The target is an antitoxin SocA-like Panacea domain-containing protein: MSSKSLAVAQYILDRCHEWHDGAVTPMQLIKLVYIAHGYMLGKNGEPLLDEPVEAWKYGPVVRSVYDVVRKYQSSPVEAVGGSQRWKSGFSEDEKDVMDDVADIYGDVDGIRLSAATHKPDTPWSRTWERNGQNSFISNDLIENFYSRILNQPTHSSL

The starting design is a 64-residue minibinder: QLEDYSDPEVRERVSYRFRRAVENGEEPSESLVKRLIEVVEFEILRGLQNDDLFDALVDYLEKQ

A model of the two together, with the target as the first chain:
């Protein structure tokens, strides 16, 4: 159980509640945490999460977040239990990527986020095609994919 | 959207209404699509295997 992963989830949940009117479901939150990890790898070359991302049938999963929020099923997540055990805080780079992800994706349904992860040439689809269930999605695949996406003109301040 | 999705009849009613709308060439309502998303998320988080319904919902959403 990673307290950092839980703290990331709580941070993103709080931003979603501040900036969007909709409830955040477990499926949605799990995918947002994954995307934030991807943004940190893609923008900064450093992981946000300290546990592996797993390839499940319905997309990437961060196990610690799943284990804590699955009790909500499809109802709104109220809080991420255990998140307060993370005492180290976040760097400015970490906060920037979590803020961006909550802003950009925070009102997108979890199923739509899952569908996006299934598209060809994504880290999930490449992992799933090779290894199937219970595989880890490597940080190298995630970094490669998100560095390409974040270098597109719409994500550049050129 | 706090319906009792633990009841399989509730879930089946939602999925049936969606499939019938698509089969009849009708556009399912926004509220029906939201309820179907909730049903599919419930099934996923509960560990219920319903790959056909997930795939149908994804196919619909990608065509929007």
């Amino acid at each position: 159980m990673s307290s950092k992963s839980l703290a990331v989830a709580q941070y993103i949940l709080d931003r979603c509640h501040e900036w969007h009117d909709g409830a955040v479901t477990p499926m949605q939150l799990i995918k947002l945490v994954y995307i934030a990890h991807g943004y940190m790898l893609g923008k900064n070359g450093e992981p946000l999460l300290d546990e592996p991302v797993e390839a499940w049938k319905y997309g990437p999963v961060v196990r610690s977040v799943y284990d804590v929020v699955r009790k909500y099923q499809s109802s709104p997540v109220e809080a991420v239990g255990g998140s307060q055990r993370w005492k180290s805080g976040f760097s400015e780079d970490e906060k920037d990527v979590m803020d961006d992800v909550a802003d950009i994706y925070g009102d997108v349904d979890g199923i739509r986020l899952s569908a996006a992860t299934h598209k060809p040439d994504t880290p999930w689809s490449r992992t799933w095609e090779r290894n199937g269930q219970n595989s880890f999605i490597s940080n190298d695949l995630i970094e490669n994919f998100y560095s390409r996406i974040l270098n597109q003109p719409t994500h550049s301040s050129l | 959207q706090l319906e009792d999705y633990s009841d399989p009849e509730v879930r089946e009613r939602v999925s049936y209404r969606f499939r019938r709308a698509v089969e009849n060439g009708e556009e399912p309502s926004e509220s029906l699509v939201k309820r179907l998303i909730e049903v599919v998320e419930f099934e996923i988080l509960r560990g219920l295997q319903n790959d056909d319904l997930f795939d149908a919902l994804v196919d619909y959403l990608e065509k929007q």

The binder lays its second and third helices across a site built from target helices and loops. Helix 2 runs past the target's Thr25, Pro26 and Met27 and reaches Tyr66, Arg70, Gln73 and Ser74. Helix 3 meets the target's Lys57, Tyr58, Arg112 and Ala115, and both helices touch its Ile111. All structures and effects on binding here are a computational model's plausible guesses, not measurements.

## Round 1: E41I and E62W

For the variant with E41I and E62W, predicted binding strength shrinks. In the starting design, Glu41 on helix 2 hydrogen-bonds to target Thr25 and rests against Met27 and Ile111, while binder Glu62 only grazes target Ala115. The variant cannot be placed reliably on the target, and neither change can be blamed alone. The start remains the working design.

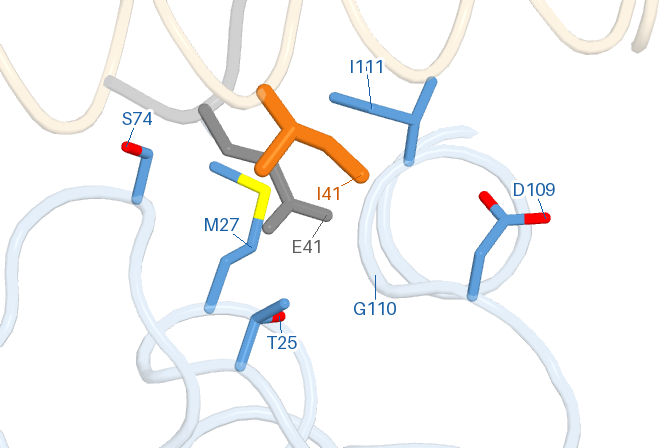
E41I, with the old side chain gray, the new one orange and target residues, including Thr25, Met27 and Ile111, blue. Here and below, any dashes link polar atoms that lie close in one sampled model; a bond that most other predictions lack is treated as absent in the text.

## Round 2: L45M

Carrying L45M, the binder is predicted to bind far better than the working design. Leu45 on helix 2 sits among target Pro26, Met27, Tyr66, Arg70 and Gln73. Methionine keeps these neighbours, reaches target Ile30 and adds a backbone hydrogen bond with Arg70. Its longer, flexible side chain probably settles further into the pocket. The change is kept.

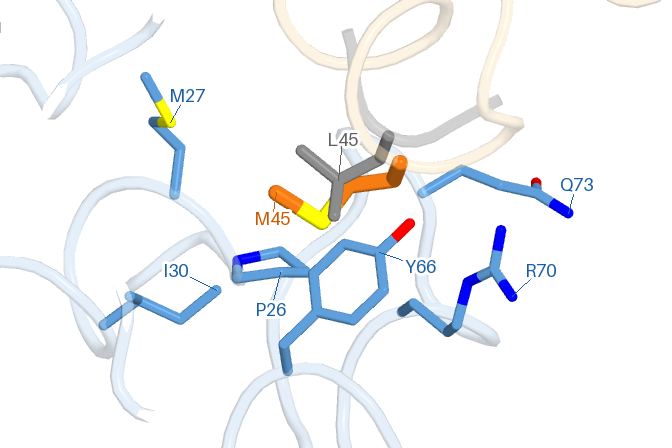
L45M among target Pro26, Met27, Ile30, Tyr66, Arg70 and Gln73.

## Round 3: A21L and R46V

In the prediction, A21L with R46V appears to boost binding. Position 21 on helix 1 has no lasting target contact before or after, and Val46 on helix 2 leans on target Gln73 as arginine did. Binder Asp51 loses its packing against target Lys57. These contacts do not explain the gain, but both changes carry forward.

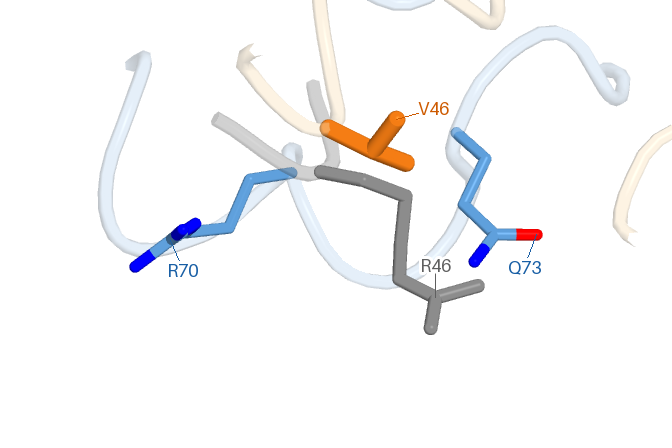
R46V beside target Arg70 and Gln73.

## Round 4: Q49D and L61Y

Introduced into the working design, Q49D and L61Y produce a large loss in predicted binding. The binder's loop residue Gln49 hydrogen-bonds to target Lys57, and its Leu61 lies against target Ile111 and Arg112. The variant has no dependable modelled position, so the cause stays open, and both changes are dropped.

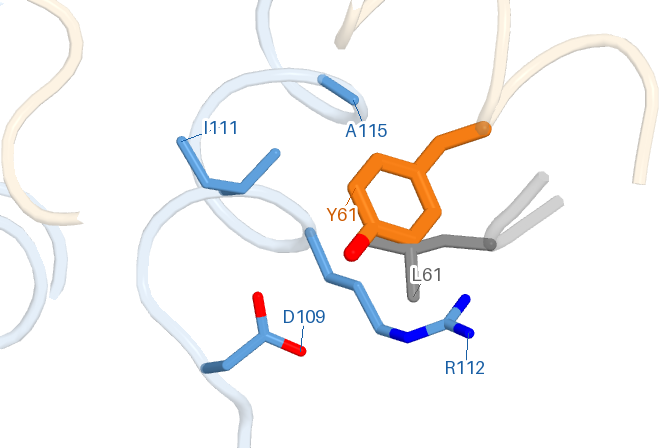
L61Y near target Asp109, Ile111, Arg112 and Ala115.

## Round 5: Q49R

Against the target, the Q49R form is expected to perform worse than the working design. Arginine gives up the hydrogen bond to target Lys57 and only brushes Tyr58 and Gln133. A salt bridge between binder Asp51 and that lysine also disappears, suggesting that another positive charge is unwelcome here. Gln49 stays.

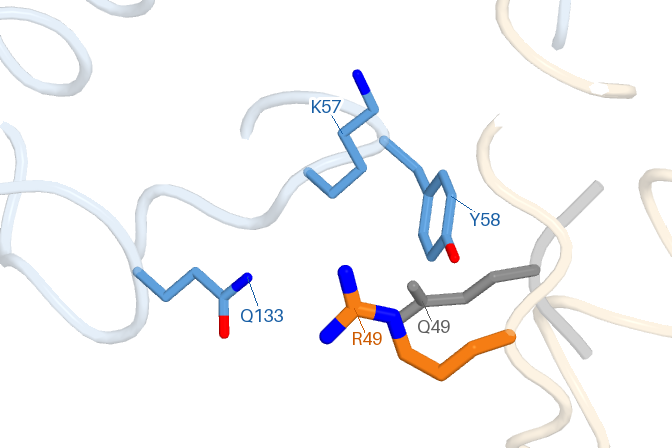
Q49R with target Lys57, Tyr58 and Gln133.

## Round 6: A56L

A56L leaves predicted binding about unchanged. Neither alanine nor leucine makes steady contact with the target from this helix 3 position, so the added bulk presumably has nothing to engage. The change is not kept.

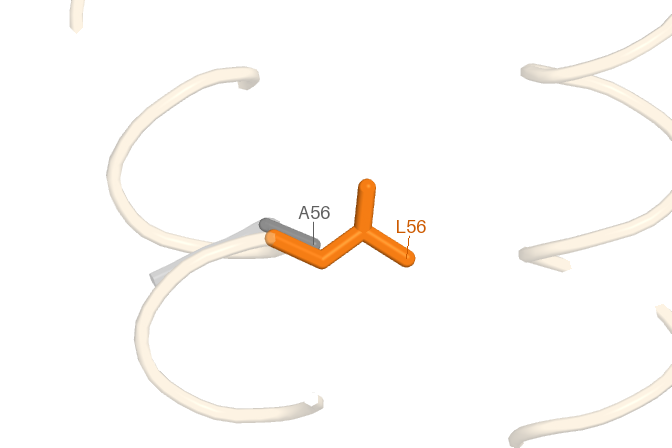
A56L, with no target residue close enough to draw.

## Round 7: E41R

For the E41R variant, computed binding strength falls sharply. In the working design, Glu41 hydrogen-bonds to target Thr25 and the backbone of Gly110, despite lying near the negative Asp109. A positive charge might seem a better match, but arginine cannot accept hydrogen bonds as glutamate does and may be too long. No reliable complex emerges, and the change is dropped.

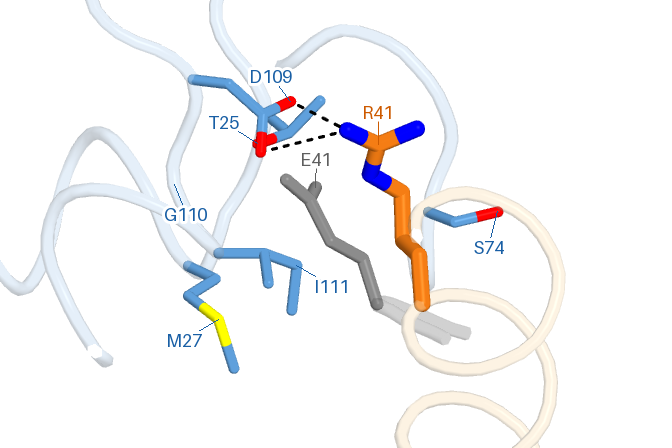
E41R near target Thr25, Asp109 and Gly110.

## Round 8: E41G

Carrying E41G, the binder is predicted to bind far worse than the working design. Glycine loses glutamate's hydrogen bonds and packing, and only skims target Gln73 and Ser74. Binder Val40 and Phe54 also come away from target Ile111, which suggests that Glu41 helps seat both helices. It is retained.

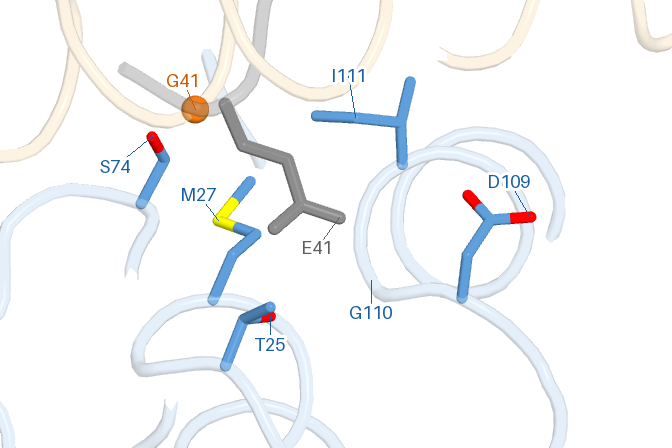
E41G near target Thr25, Ser74 and Ile111.

## Round 9: F42Q and E62D

By the calculation, F42Q with E62D appears to compromise binding severely. Binder Phe42 rests on target Gln73, whereas glutamine hydrogen-bonds to Gln73 and Ser74. On helix 3, the shorter Asp62 loses Glu62's salt bridge with target Lys119. Binder Glu38 also loses its bond to target Ser74, and binder Met45 leaves target Ile30. The new hydrogen bonds apparently cannot repay these losses, and neither change is kept.

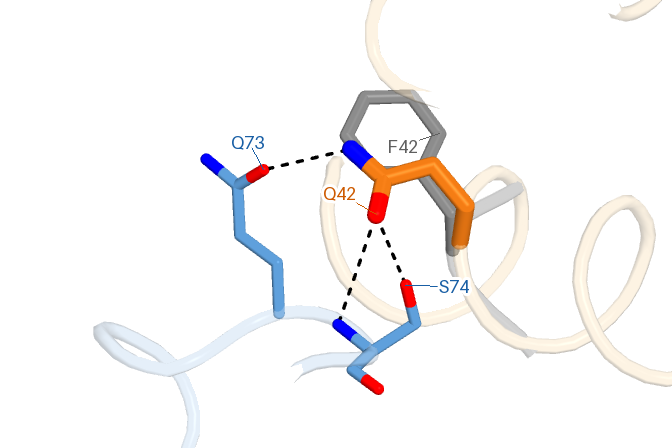
F42Q beside target Gln73 and Ser74.

## Round 10: I37H and F54M

Introduced together, I37H and F54M produce a large loss in modelled binding. Binder Ile37 touches target Asp109 and Ile111, but histidine keeps only Ile111. Binder Phe54 spans target Tyr58, Ile111 and Ser114, but methionine keeps only Tyr58. The whole binder shifts, plausibly because packing thins on both helices at once. The working design stands.

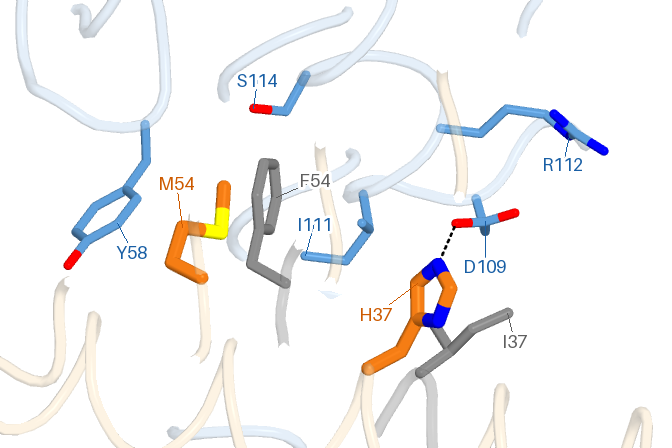
I37H and F54M with target Tyr58, Asp109, Ile111 and Ser114.

## Round 11: E41L

Against the target, the E41L form is predicted to perform far worse than the working design. Leucine could in principle cover target Met27 and Ile111, but its side chain cannot hydrogen-bond to Thr25 or Gly110. No trustworthy arrangement is found, and hydrophobic bulk seems a poor substitute for Glu41, which stays.

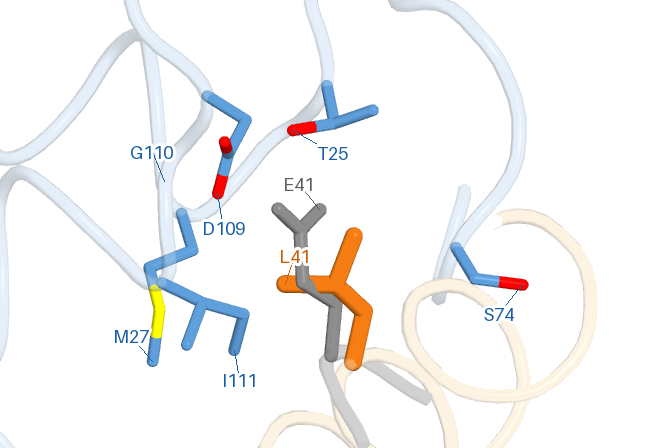
E41L near target Thr25, Met27, Gly110 and Ile111.

## Round 12: M45V and L61W

M45V with L61W greatly weakens predicted binding. Binder Val45 withdraws from target Pro26, Met27 and Ile30, keeps Arg70 and Gln73, and forms a backbone hydrogen bond with Tyr66. Binder Trp61 retains leucine's neighbours and extends to target Asp109, which binder Ile37 no longer touches. Either an emptier pocket or crowding by tryptophan could be responsible. The pair is discarded.

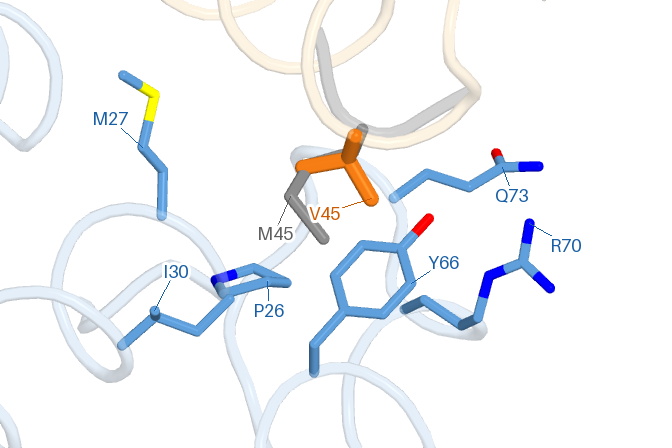
M45V among target Pro26, Met27, Ile30 and Tyr66.

## Round 13: M45V and F54Y

For the variant with M45V and F54Y, predicted binding strength grows. Binder Val45 makes the same contacts as in round 12. On helix 3, Tyr54 gives up target Ile111 but lies against Tyr58, Ser114 and His118, hydrogen-bonding to the last two, presumably through its new hydroxyl. Binder Gln1 also gains a hydrogen bond to target Ser75.

Valine is thus compatible with a gain, which casts suspicion on L61W in round 12. Tyrosine's bonds are an appealing explanation here, although neither change is tested alone. Both enter the working design.

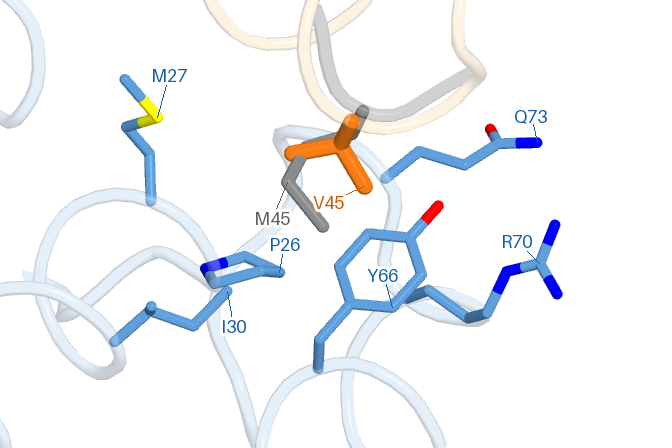
M45V with target Met27, Tyr66, Arg70 and Gln73.

## Round 14: E41G and D51N

Carrying E41G and D51N, the binder is expected to bind far worse than the working design. Binder Asp51 forms a salt bridge with target Lys57 and a hydrogen bond with Tyr58, and asparagine removes its charge. The variant cannot be positioned with confidence. Since E41G is already very costly alone, the effect of D51N is unknown. Both are dropped.

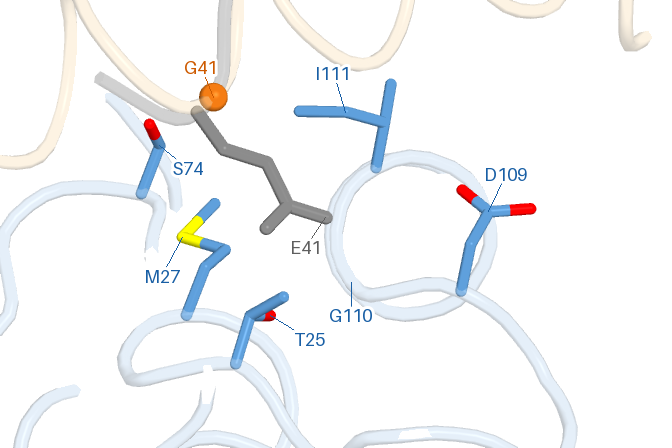
E41G near target Thr25, Met27 and Gly110.

## Round 15: I37K and E38N

In the model, I37K with E38N appears to compromise binding. Binder Lys37 keeps isoleucine's contacts and gains a salt bridge with target Asp109, but also approaches the positive Arg112. Binder Asn38 preserves the backbone hydrogen bond with target Ser74. Repulsion may offset the new bridge, though the loss of glutamate could also matter. Neither change is kept.

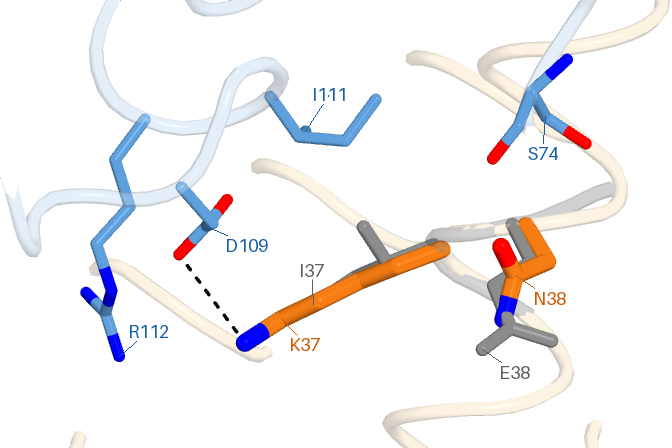
I37K and E38N with target Ser74, Asp109, Ile111 and Arg112.

## Round 16: I37K and Y54G

Introduced into the working design, I37K and Y54G produce a large predicted loss in binding. Binder Lys37 meets the same mixed charges, while Gly54 loses tyrosine's hydrogen bonds and scarcely reaches target Tyr58. Binder Asp55 takes over Asp51's bonds to target Lys57 and Tyr58. Removing the ring probably explains the steeper fall than in round 15, and the pair is dropped.

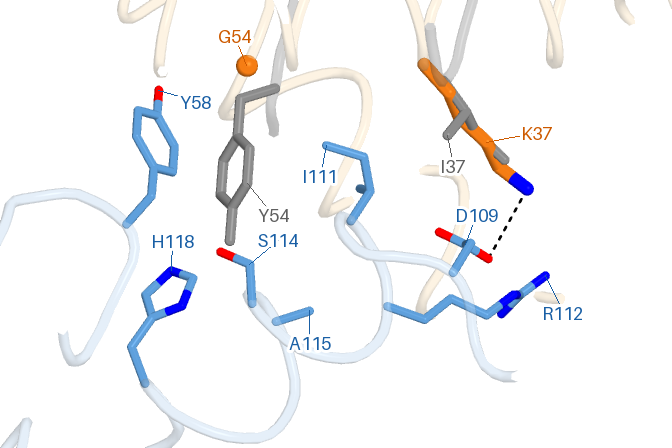
I37K and Y54G with target Tyr58, Asp109, Arg112, Ser114 and His118.

## Round 17: N50F and Y54H

The form with N50F and Y54H is computed to perform far worse than the working design. In the binder's loop, Asn50 only grazes target Tyr58, and phenylalanine finds no lasting contact. Binder His54 still touches target Tyr58 but loses Ser114 and His118, perhaps because it lacks tyrosine's reach. Either change may contribute, and neither is kept.

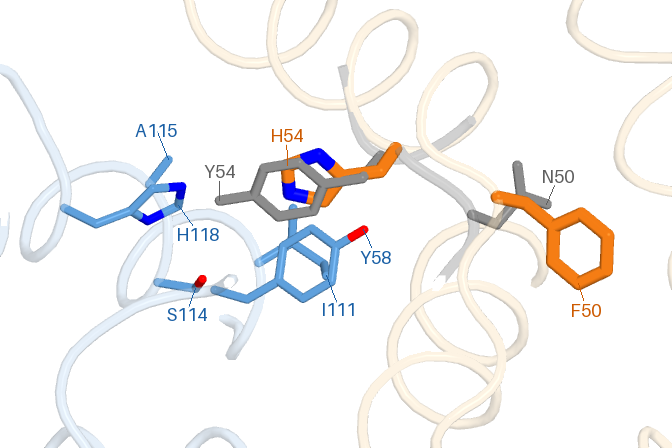
Y54H and N50F with target Tyr58, Ser114 and His118.

## Round 18: E41H and F42N

E41H with F42N sharply weakens modelled binding. The changes replace both the glutamate that bonds to target Thr25 and Gly110 and the ring that rests on target Gln73. No reliable complex shows what follows, though the loss fits the other replacements of binder Glu41. The working design stands.

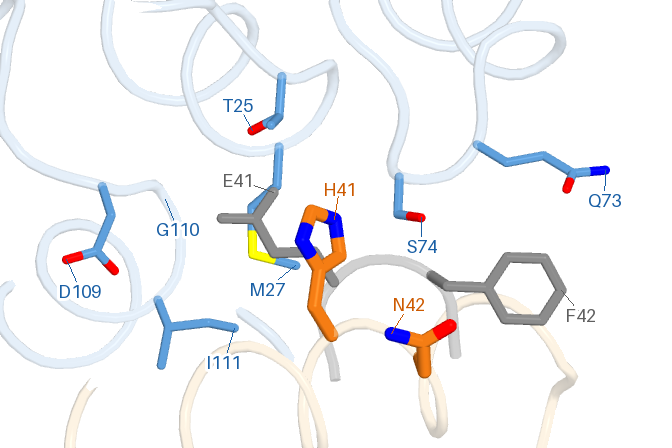
E41H and F42N near target Thr25, Gln73 and Gly110.

## Round 19: V45L and D51W

For the variant with V45L and D51W, predicted binding strength drops steeply. Binder Leu45 adds packing against target Pro26 and Tyr66 but lacks valine's backbone hydrogen bond. Binder Trp51 lies against target Lys57 and Tyr58 and still hydrogen-bonds to the latter, while the salt bridge passes to binder Asp55. Binder Gln1 and Glu41 also lose contacts, so the added bulk may unsettle the fit. Both changes are dropped.

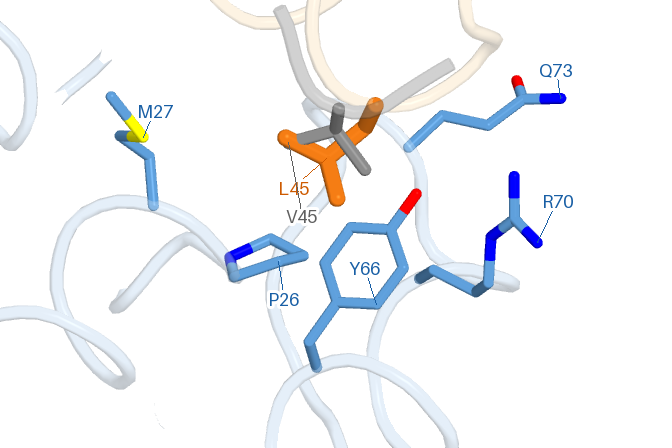
V45L among target Pro26, Met27, Tyr66, Arg70 and Gln73.

## What the target favors

The best design overall is the one from round 13: QLEDYSDPEVRERVSYRFRRLVENGEEPSESLVKRLIEVVEFEIVVGLQNDDLYDALVDYLEKQ

It differs from the start by A21L, L45V, R46V and F54Y, and is predicted to bind far better, with a confidently modelled interface.

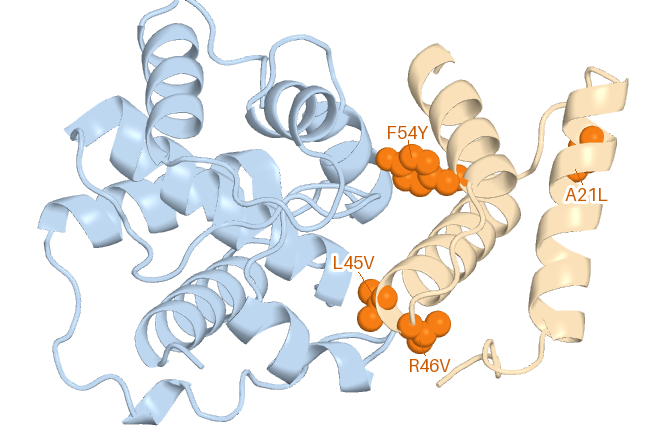
The final complex, with the target pale blue, the binder pale orange and side chains that differ from the start as orange spheres.

The predictions most consistently favor glutamate at binder position 41, bonding to target Thr25 and the Gly110 backbone. On helix 3, they favor Tyr54, whose ring and hydroxyl suit target Tyr58, Ser114 and His118, along with acidic residues at 51 and 62 facing target Lys57 and Lys119. Binder position 45 suits a hydrophobic side chain: methionine is clearly preferred to leucine, and valine serves alongside Tyr54. Around these, the binder's aliphatic Ile37, Val40, Leu57 and Leu61 enclose target Ile111, its Ile44 covers target Met27 and Tyr58, and its Phe42 rests on target Gln73.

The predictions argue against replacing binder Glu41 or putting arginine at 49, near target Lys57. With less certainty, because the changes come in pairs, they also disfavor lysine or histidine at 37, polar residues at 42, large aromatics at 51 or 61, and side chains at 54 that give up the six-membered ring.